# Editing an antibody against a Clostridiaceae Se/S carrier-like protein

The target is a putative Se/S carrier protein-like domain-containing protein from Clostridiaceae.

Target sequence: MEEKYLAVFASYTHTSMLNRKLRDMKVESEIISTPSKISVGCSRSVKFNASDYNTVIQIINQNNLSCRGIFGKVTYKGYITYVFV

Starting antibody Fv, with heavy (H:) and light (L:) chains each numbered sequentially: VH: DVQLQESGPSLVKPSQTLSLTCSVTGDSITNNLWSWIRKFPGNRLEYMGFVLYIGITGYNPSLKSRISITRDTSKNQYYLDLNSVTTEDTATYYCANLNRDYWGQGTLVTVSA VL: DIVLTQSPATLSVTPGNSVSLSCRASQSIKSALHWYQQKSHESPRLLIKYVSLLESGIPSRFSGSGSGTDFTLSINSVETEDFGMYFCQQKSITHSTFGGGTKLEIK

Co-folded model of the target and the binder:
Amino acid sequence: MEEKYLAVFASYTHTSMLNRKLRDMKVESEIISTPSKISVGCSRSVKFNASDYNTVIQIINQNNLSCRGIFGKVTYKGYITYVFV
Amino acid sequence: DVQLQESGPSLVKPSQTLSLTCSVTGDSITNNLWSWIRKFPGNRLEYMGFVLYIGITGYNPSLKSRISITRDTSKNQYYLDLNSVTTEDTATYYCANLNRDYWGQGTLVTVSA
Amino acid sequence: DIVLTQSPATLSVTPGNSVSLSCRASQSIKSALHWYQQKSHESPRLLIKYVSLLESGIPSRFSGSGSGTDFTLSINSVETEDFGMYFCQQKSITHSTFGGGTKLEIK
């Protein structure tokens, strides 16, 4: 089972661009509703596998995407929170 | 809109416990994780550890035996306890939320006999 | 444990000149490398995240580059307000490591 990260952007255009580039590369990704506890950026985010972190960072940097942050999901006794990484 | 404020003694004797409070206004400490960071006289920064609102903590291994970070969600505060201090613990202590780049102003704590 | 070594420890520069600050990791890191600035009597602030992504409100004269173990913060045409401490940071979900810092001072 692979841990998931969320990439949060300033705009839906950048969210969509990251998702498309990842899927063109056959990297698993999904656009989801941004959790309300992540109170920055677009209401849509890209969910991706933690093992693909470097690939996501490279796409963000190469395309100068306005990333508000990448967040790791933390689950403890049924509670969920998100941590900027 | 968010403010973090450190409070506590500015002078602590060796072997005692250094105890600090971070008071948070403008955001709830039930969001994100909340950290303590210190800056030594030589300008080196050290990440000390964090607490999540539900009580999960993570500590710098170099401090693991001496550090405790706790919170009180009803007061919107979190705390640092550092046991058995020495003069090497003299530093400016910051509370911070690194998810949002929120920092307190820092409080200098001197450990001296 | 990842150790971040910053060099030089002190860098003296005349305003208007450009500088590069080095951060080297003890092992390869996965681009979770951030840069902070701390001016005298101020709290640190985030400058650059994810190696090269400027934080909102940070002047474009700041830039970041690097990968693996070697990372660089560059300041093009240093201004007087840029003097102070610079720290690199490697961050995971539960832990963070700062470099030893580079002091940027007027020549």

All structures and changes in binding described here are predicted, not measured.

## The CDR-H3 loop

What does H:Asn99Ile do, given that the asparagine hydrogen-bonds to the backbone of target Tyr82 and Phe84 and lies against Val83 and Phe84? The predicted effect is neutral, so the starting design remains the baseline. Isoleucine trades those bonds for packing against target Phe71 and Phe84. New contacts from CDR-H2 may offset the loss.

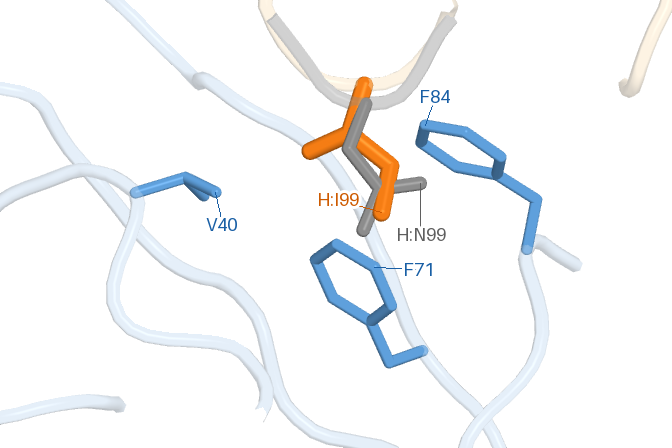
H:Asn99Ile near target Val40, Phe71 and Phe84, with the old side chain gray, the new one orange and target residues blue. Each close-up shows one of several predicted models, with close polar atoms joined by dashes; the text counts only contacts that most of the models share.

Next door, H:Arg100 hydrogen-bonds to target Ser39. How does H:Arg100Leu fare? Its predicted effect is negative. Leucine finds no lasting partner, and L:His34 and L:Lys49 lose their packing on target Phe84. Arginine's reach and polar tip probably help seat the binder.

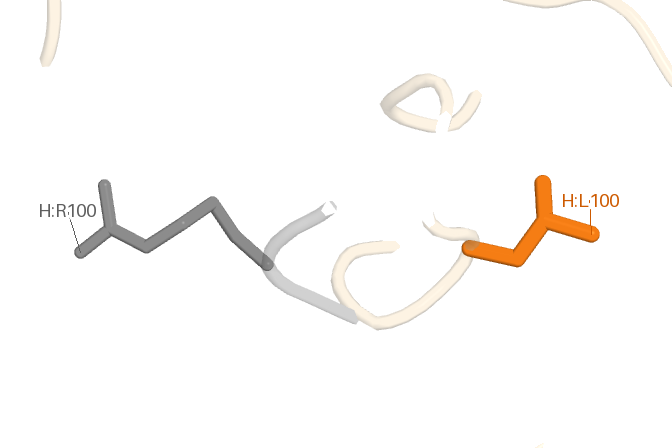
H:Arg100Leu, with no target residue close enough to draw.

## The light chain's first and second loops

L:His34 rests against target Phe84, so what follows from L:His34Ser? The predicted effect is strongly negative, and the candidate cannot be placed reliably on the target. Serine is probably too small to replace the ring's support for Phe84.

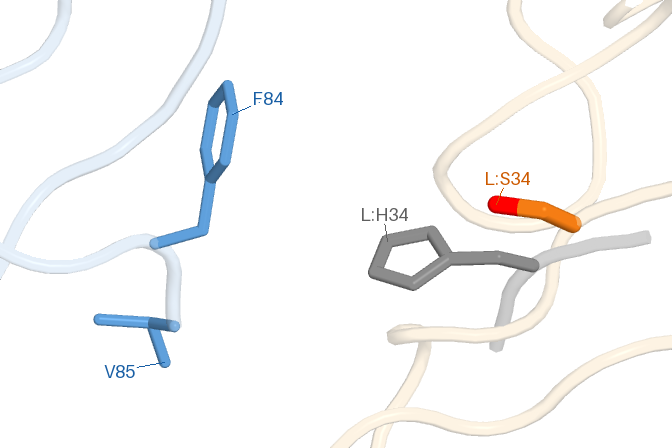
L:His34Ser beside target Phe84 and Val85.

What about L:Tyr50Val? This CDR-L2 tyrosine contacts target Tyr53, Ile57, Gly69, Ile70, Phe84 and Val85, and hydrogen-bonds to the backbone of Ile70 and Val85. A large negative effect is predicted, with no dependable binding arrangement. Valine lacks both the broad ring and the hydroxyl that seem to tie the target's helix and strands to the binder.

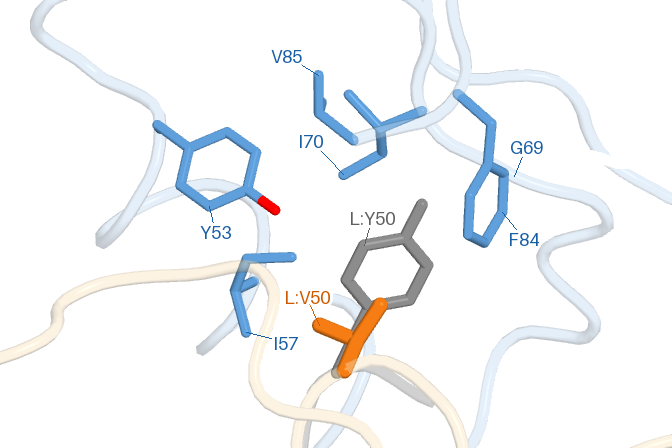
L:Tyr50Val overlaid on the earlier complex, among target Tyr53, Ile57, Gly69, Ile70, Phe84 and Val85.

In CDR-L1, L:Ser31 only grazes target Tyr53. What does L:Ser31Leu bring? The predicted effect is strongly positive, and this candidate becomes the baseline. Leucine packs against target Asn54 and Ile57, while its backbone hydrogen-bonds to Asn54. L:Lys30 also settles against target Tyr53, and L:Lys91 against Val85. The longer nonpolar side chain likely covers helix surface that serine leaves bare.

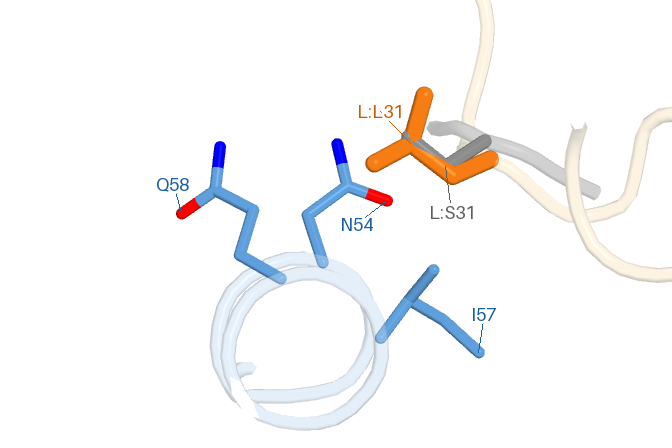
L:Ser31Leu beside target Asn54, Ile57 and Gln58.

## Along the target's strands

How does H:Asn99Ile behave with L:Leu31 in place? Here the asparagine touches target Phe71, Val83 and Phe84 and still bonds to the backbone of Tyr82 and Phe84. This time the predicted effect is negative. Isoleucine retains the Phe71 and Phe84 packing, but the binder shifts and L:Leu31 loses its bond to target Asn54. An edit tolerated earlier may cost more once it disturbs the new helix contacts.

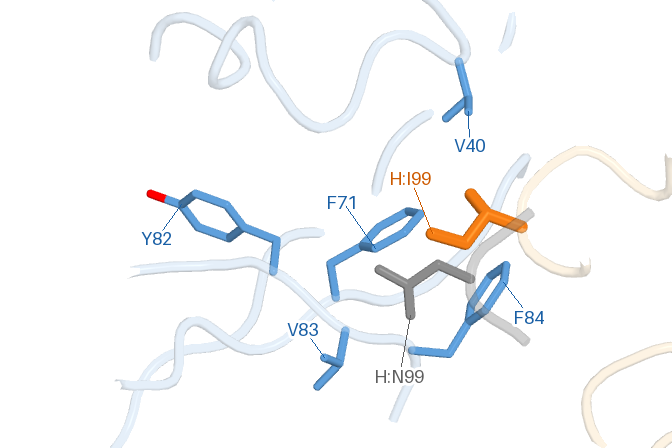
H:Asn99Ile near target Val40, Phe71, Tyr82, Val83 and Phe84.

And L:Tyr50Val on this baseline, where the tyrosine has its earlier contacts plus a bond from its backbone to target Asn61? Again the predicted effect is strongly negative, leaving the complex's geometry uncertain. The neighboring L:Leu31 apparently cannot stand in for the tyrosine.

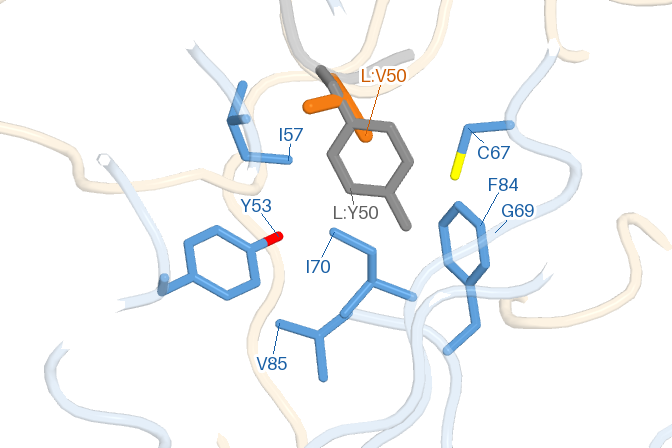
L:Tyr50Val overlaid on the earlier complex, among target Tyr53, Ile57, Cys67, Gly69, Ile70, Phe84 and Val85.

H:Ile54, in CDR-H2, packs against target Tyr76 and Tyr79. What happens with H:Ile54Asn? The candidate shows a large negative predicted effect and has no trustworthy placement. A polar amide is probably a poor substitute for hydrocarbon against these aromatic rings.

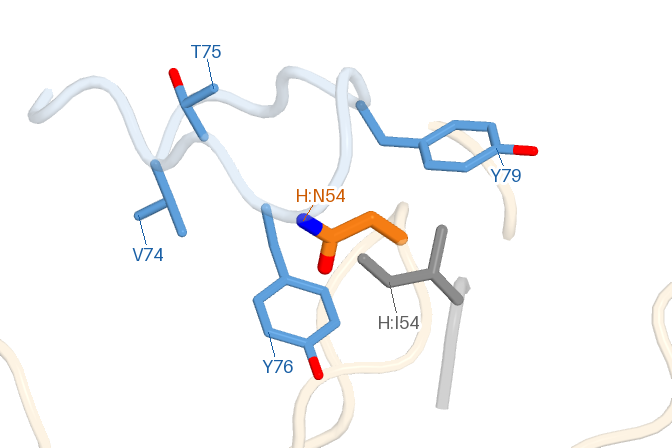
H:Ile54Asn overlaid on the earlier complex, near target Val74, Thr75, Tyr76 and Tyr79.

What does H:Asn32Leu do in CDR-H1, where asparagine just brushes target Thr81 and Tyr82? The predicted effect is negative. Leucine makes only glancing contact with target Lys37 and Tyr82, so it may sacrifice polarity without gaining useful packing.

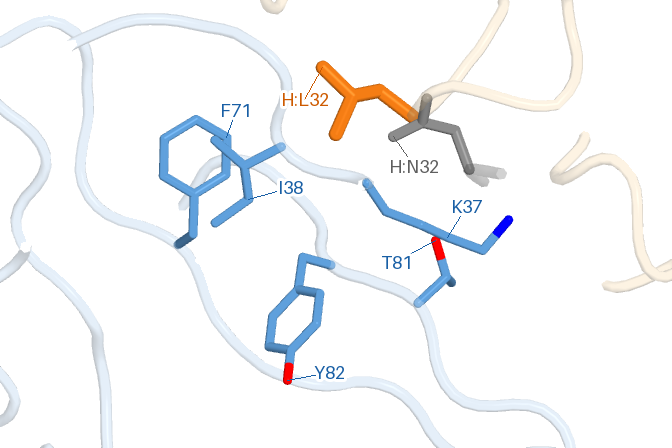
H:Asn32Leu near target Lys37, Ile38, Phe71, Thr81 and Tyr82.

How does L:Tyr50Ala fare, putting a methyl group in place of the side chain that spans target Tyr53, Ile57, Gly69, Ile70, Phe84 and Val85? As with valine, the predicted effect is strongly negative and no reliable arrangement emerges. Both substitutions suggest that a small nonpolar residue cannot fill this site or supply its hydrogen bonds.

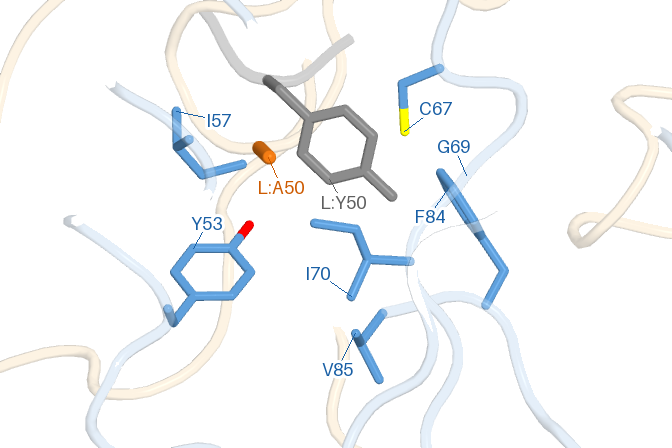
L:Tyr50Ala among target Tyr53, Ile57, Cys67, Gly69, Ile70, Phe84 and Val85.

H:Tyr53 lies against target Tyr79 from CDR-H2. What is the result of H:Tyr53Asn? A negative effect is predicted. Asparagine holds no consistent target contact and, although H:Leu52 picks up target Val74, L:Lys91 loses Val85. The large ring probably offers Tyr79 a surface that the small amide cannot.

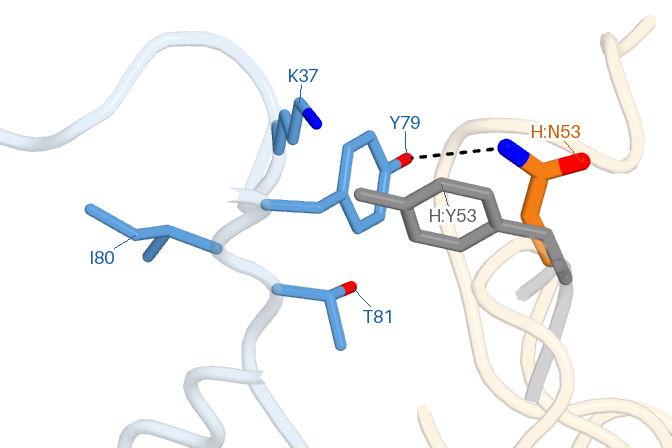
H:Tyr53Asn near target Lys37, Tyr79, Ile80 and Thr81.

Further along that loop, H:Ile56 contacts target Tyr76. What comes of H:Ile56Phe? The predicted effect is positive, and the edit joins L:Leu31 in the baseline. Phenylalanine keeps Tyr76 and also reaches target Val74, likely because its wider face covers more of this hydrophobic patch.

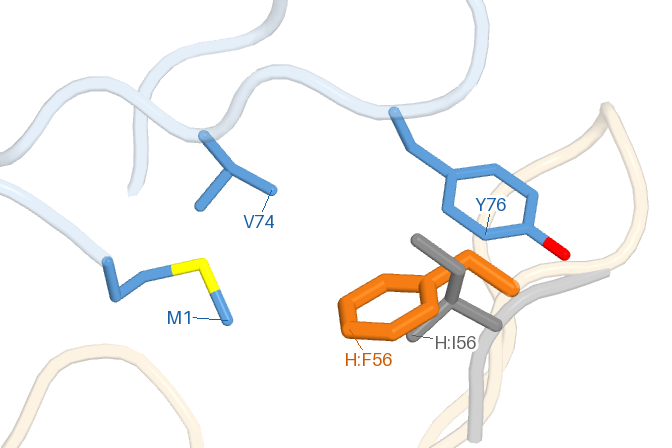
H:Ile56Phe beside target Met1, Val74 and Tyr76.

## Around the target's aromatic residues and helix

What happens when L:Lys30Glu reverses the charge of a side chain that hydrogen-bonds to target Tyr5 and leans on target Tyr53? The predicted effect is strongly negative. Glutamate keeps no stable contact, and the packing of L:Leu31 on target Asn54 and L:Tyr50 on Gly69 disappears too. Lysine's long, positively tipped chain probably suits these tyrosines better than a shorter acid does.

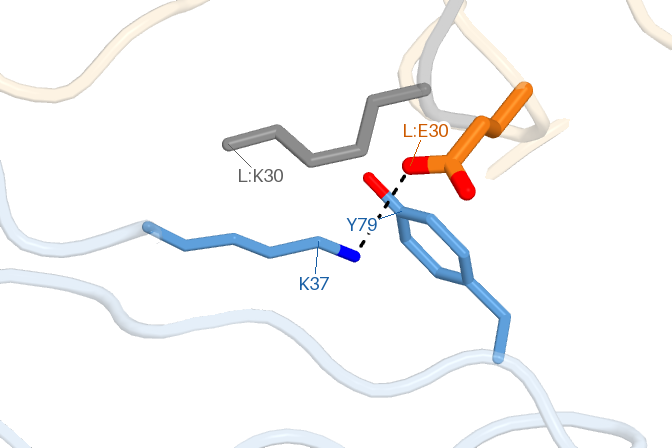
L:Lys30Glu in an overlay of the old binder on the new complex, with target Lys37 and Tyr79 drawn.

How does H:Asn32Asp fare, replacing the amide that skims target Thr81 and Tyr82 with an acid? Here the predicted effect is positive, and the baseline takes on this edit as well. Aspartate touches the same residues just as lightly, while H:Asn99 loses its packing on target Phe84, so the contacts do not explain the gain. Together with the leucine result, it suggests a preference for a small polar residue.

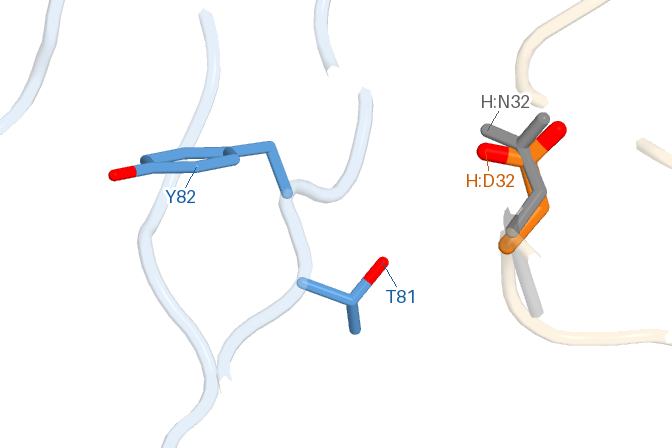
H:Asn32Asp near target Thr81 and Tyr82.

What does H:Tyr53Leu do to the binder tyrosine's pairing with target Tyr79? The effect is predicted to be negative. Leucine still touches Tyr79, and its neighbors H:Leu52 and H:Ile54 add contacts with target Val74 and Lys77, respectively. Since asparagine also falls short, the aromatic ring itself may matter.

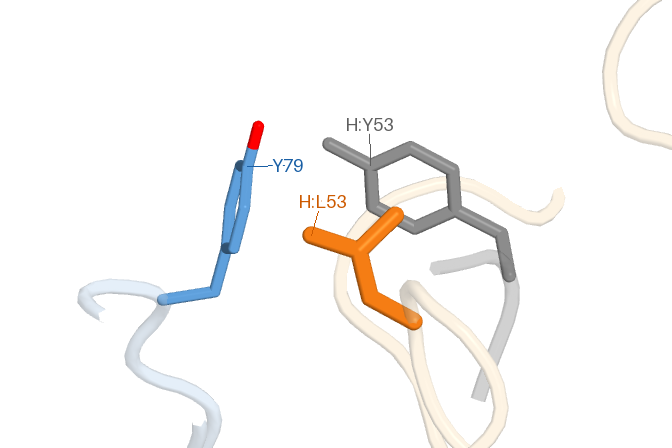
H:Tyr53Leu beside target Tyr79.

In CDR-L3, L:Lys91 hydrogen-bonds to the backbone of target Phe84 and packs against Val85. What follows from the charge-preserving L:Lys91Arg? The predicted effect is large and negative. Arginine keeps both interactions and adds packing on Phe84, but L:His34 loses that ring, and the bonds from L:Ile29 to target Asn54 and L:Lys30 to target Tyr5 vanish. The bulkier tip may displace its neighbors.

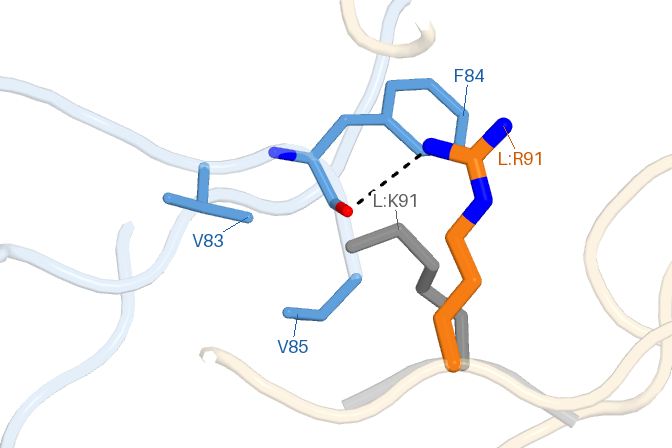
L:Lys91Arg beside target Val83, Phe84 and Val85.

L:Leu53 sits against target Ile60 in the helix. How does L:Leu53Pro turn out? Its predicted effect is negative. Proline merely brushes target Ile60, Asn61 and Leu65. Despite some new contacts nearby, L:Lys49 loses its bond to the backbone of target Cys67, and L:Tyr50 its packing on target Tyr53. Proline's short reach and constrained backbone probably reshape CDR-L2.

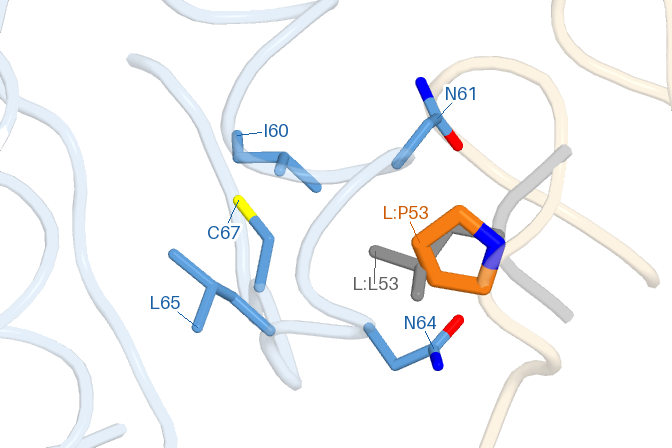
L:Leu53Pro near target Ile60, Asn61, Asn64, Leu65 and Cys67.

What about L:Leu31Thr, where leucine covers target Asn54 and Ile57 and bonds to Asn54 through its backbone? A strongly negative effect is predicted. Threonine, like the original serine, scarcely reaches target Tyr53, and L:Lys30 loses its hold on target Tyr5 and Tyr53. Short polar side chains seem unable to anchor this loop on the helix.

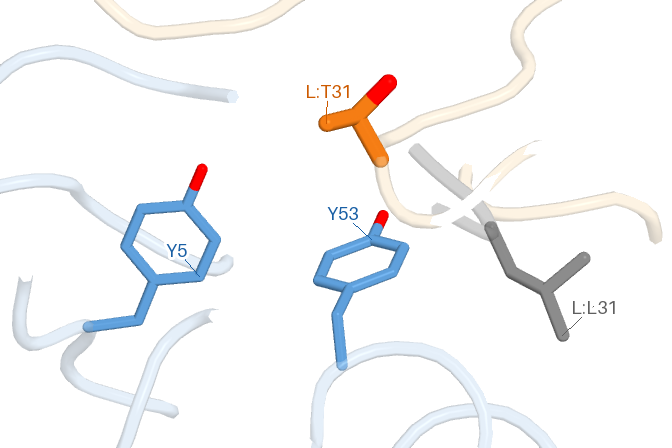
L:Leu31Thr near target Tyr5 and Tyr53.

## The whole interface

The best design carries L:Ser31Leu, H:Ile56Phe and H:Asn32Asp. Their combined predicted effect relative to the start is strongly positive, and the interface is modelled with confidence.

Final sequence: VH: DVQLQESGPSLVKPSQTLSLTCSVTGDSITNDLWSWIRKFPGNRLEYMGFVLYIGFTGYNPSLKSRISITRDTSKNQYYLDLNSVTTEDTATYYCANLNRDYWGQGTLVTVSA VL: DIVLTQSPATLSVTPGNSVSLSCRASQSIKLALHWYQQKSHESPRLLIKYVSLLESGIPSRFSGSGSGTDFTLSINSVETEDFGMYFCQQKSITHSTFGGGTKLEIK

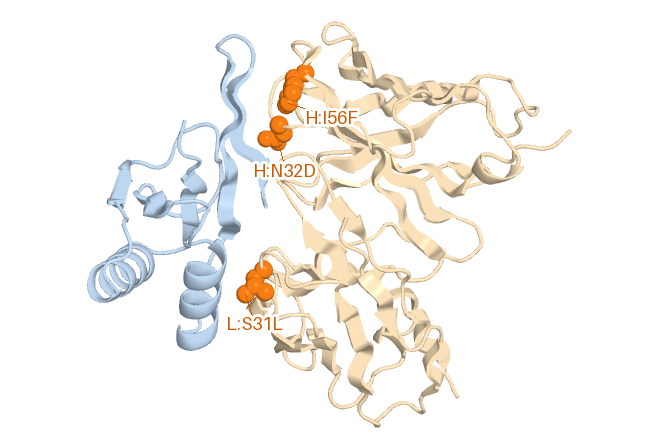
The whole final complex, with the target pale blue, the binder pale orange and side chains that differ from the start as orange spheres.

Around target Phe84 and Val85, the predictions favor tyrosine at L:50, histidine at L:34 and lysine at L:91. Asparagine at H:99 supplies hydrogen bonds to the target's backbone, and arginine is preferred to leucine at H:100. Along the target's helix, they favor leucine at L:31 and L:53, with lysine at L:30 meeting target Tyr5 and Tyr53. The patch formed by target Val74, Tyr76 and Tyr79 prefers hydrophobic partners: isoleucine at H:54 and aromatic rings at H:53 and H:56. At the lightly engaged H:32, aspartate does best of the residues tried.

The predictions disfavor shrinking L:Tyr50 or L:His34, putting short polar residues at L:31, H:53 or H:54, and introducing leucine at H:32 or proline at L:53. They also argue against reversing the charge at L:30 or enlarging L:Lys91 to arginine, even though that edit preserves the charge.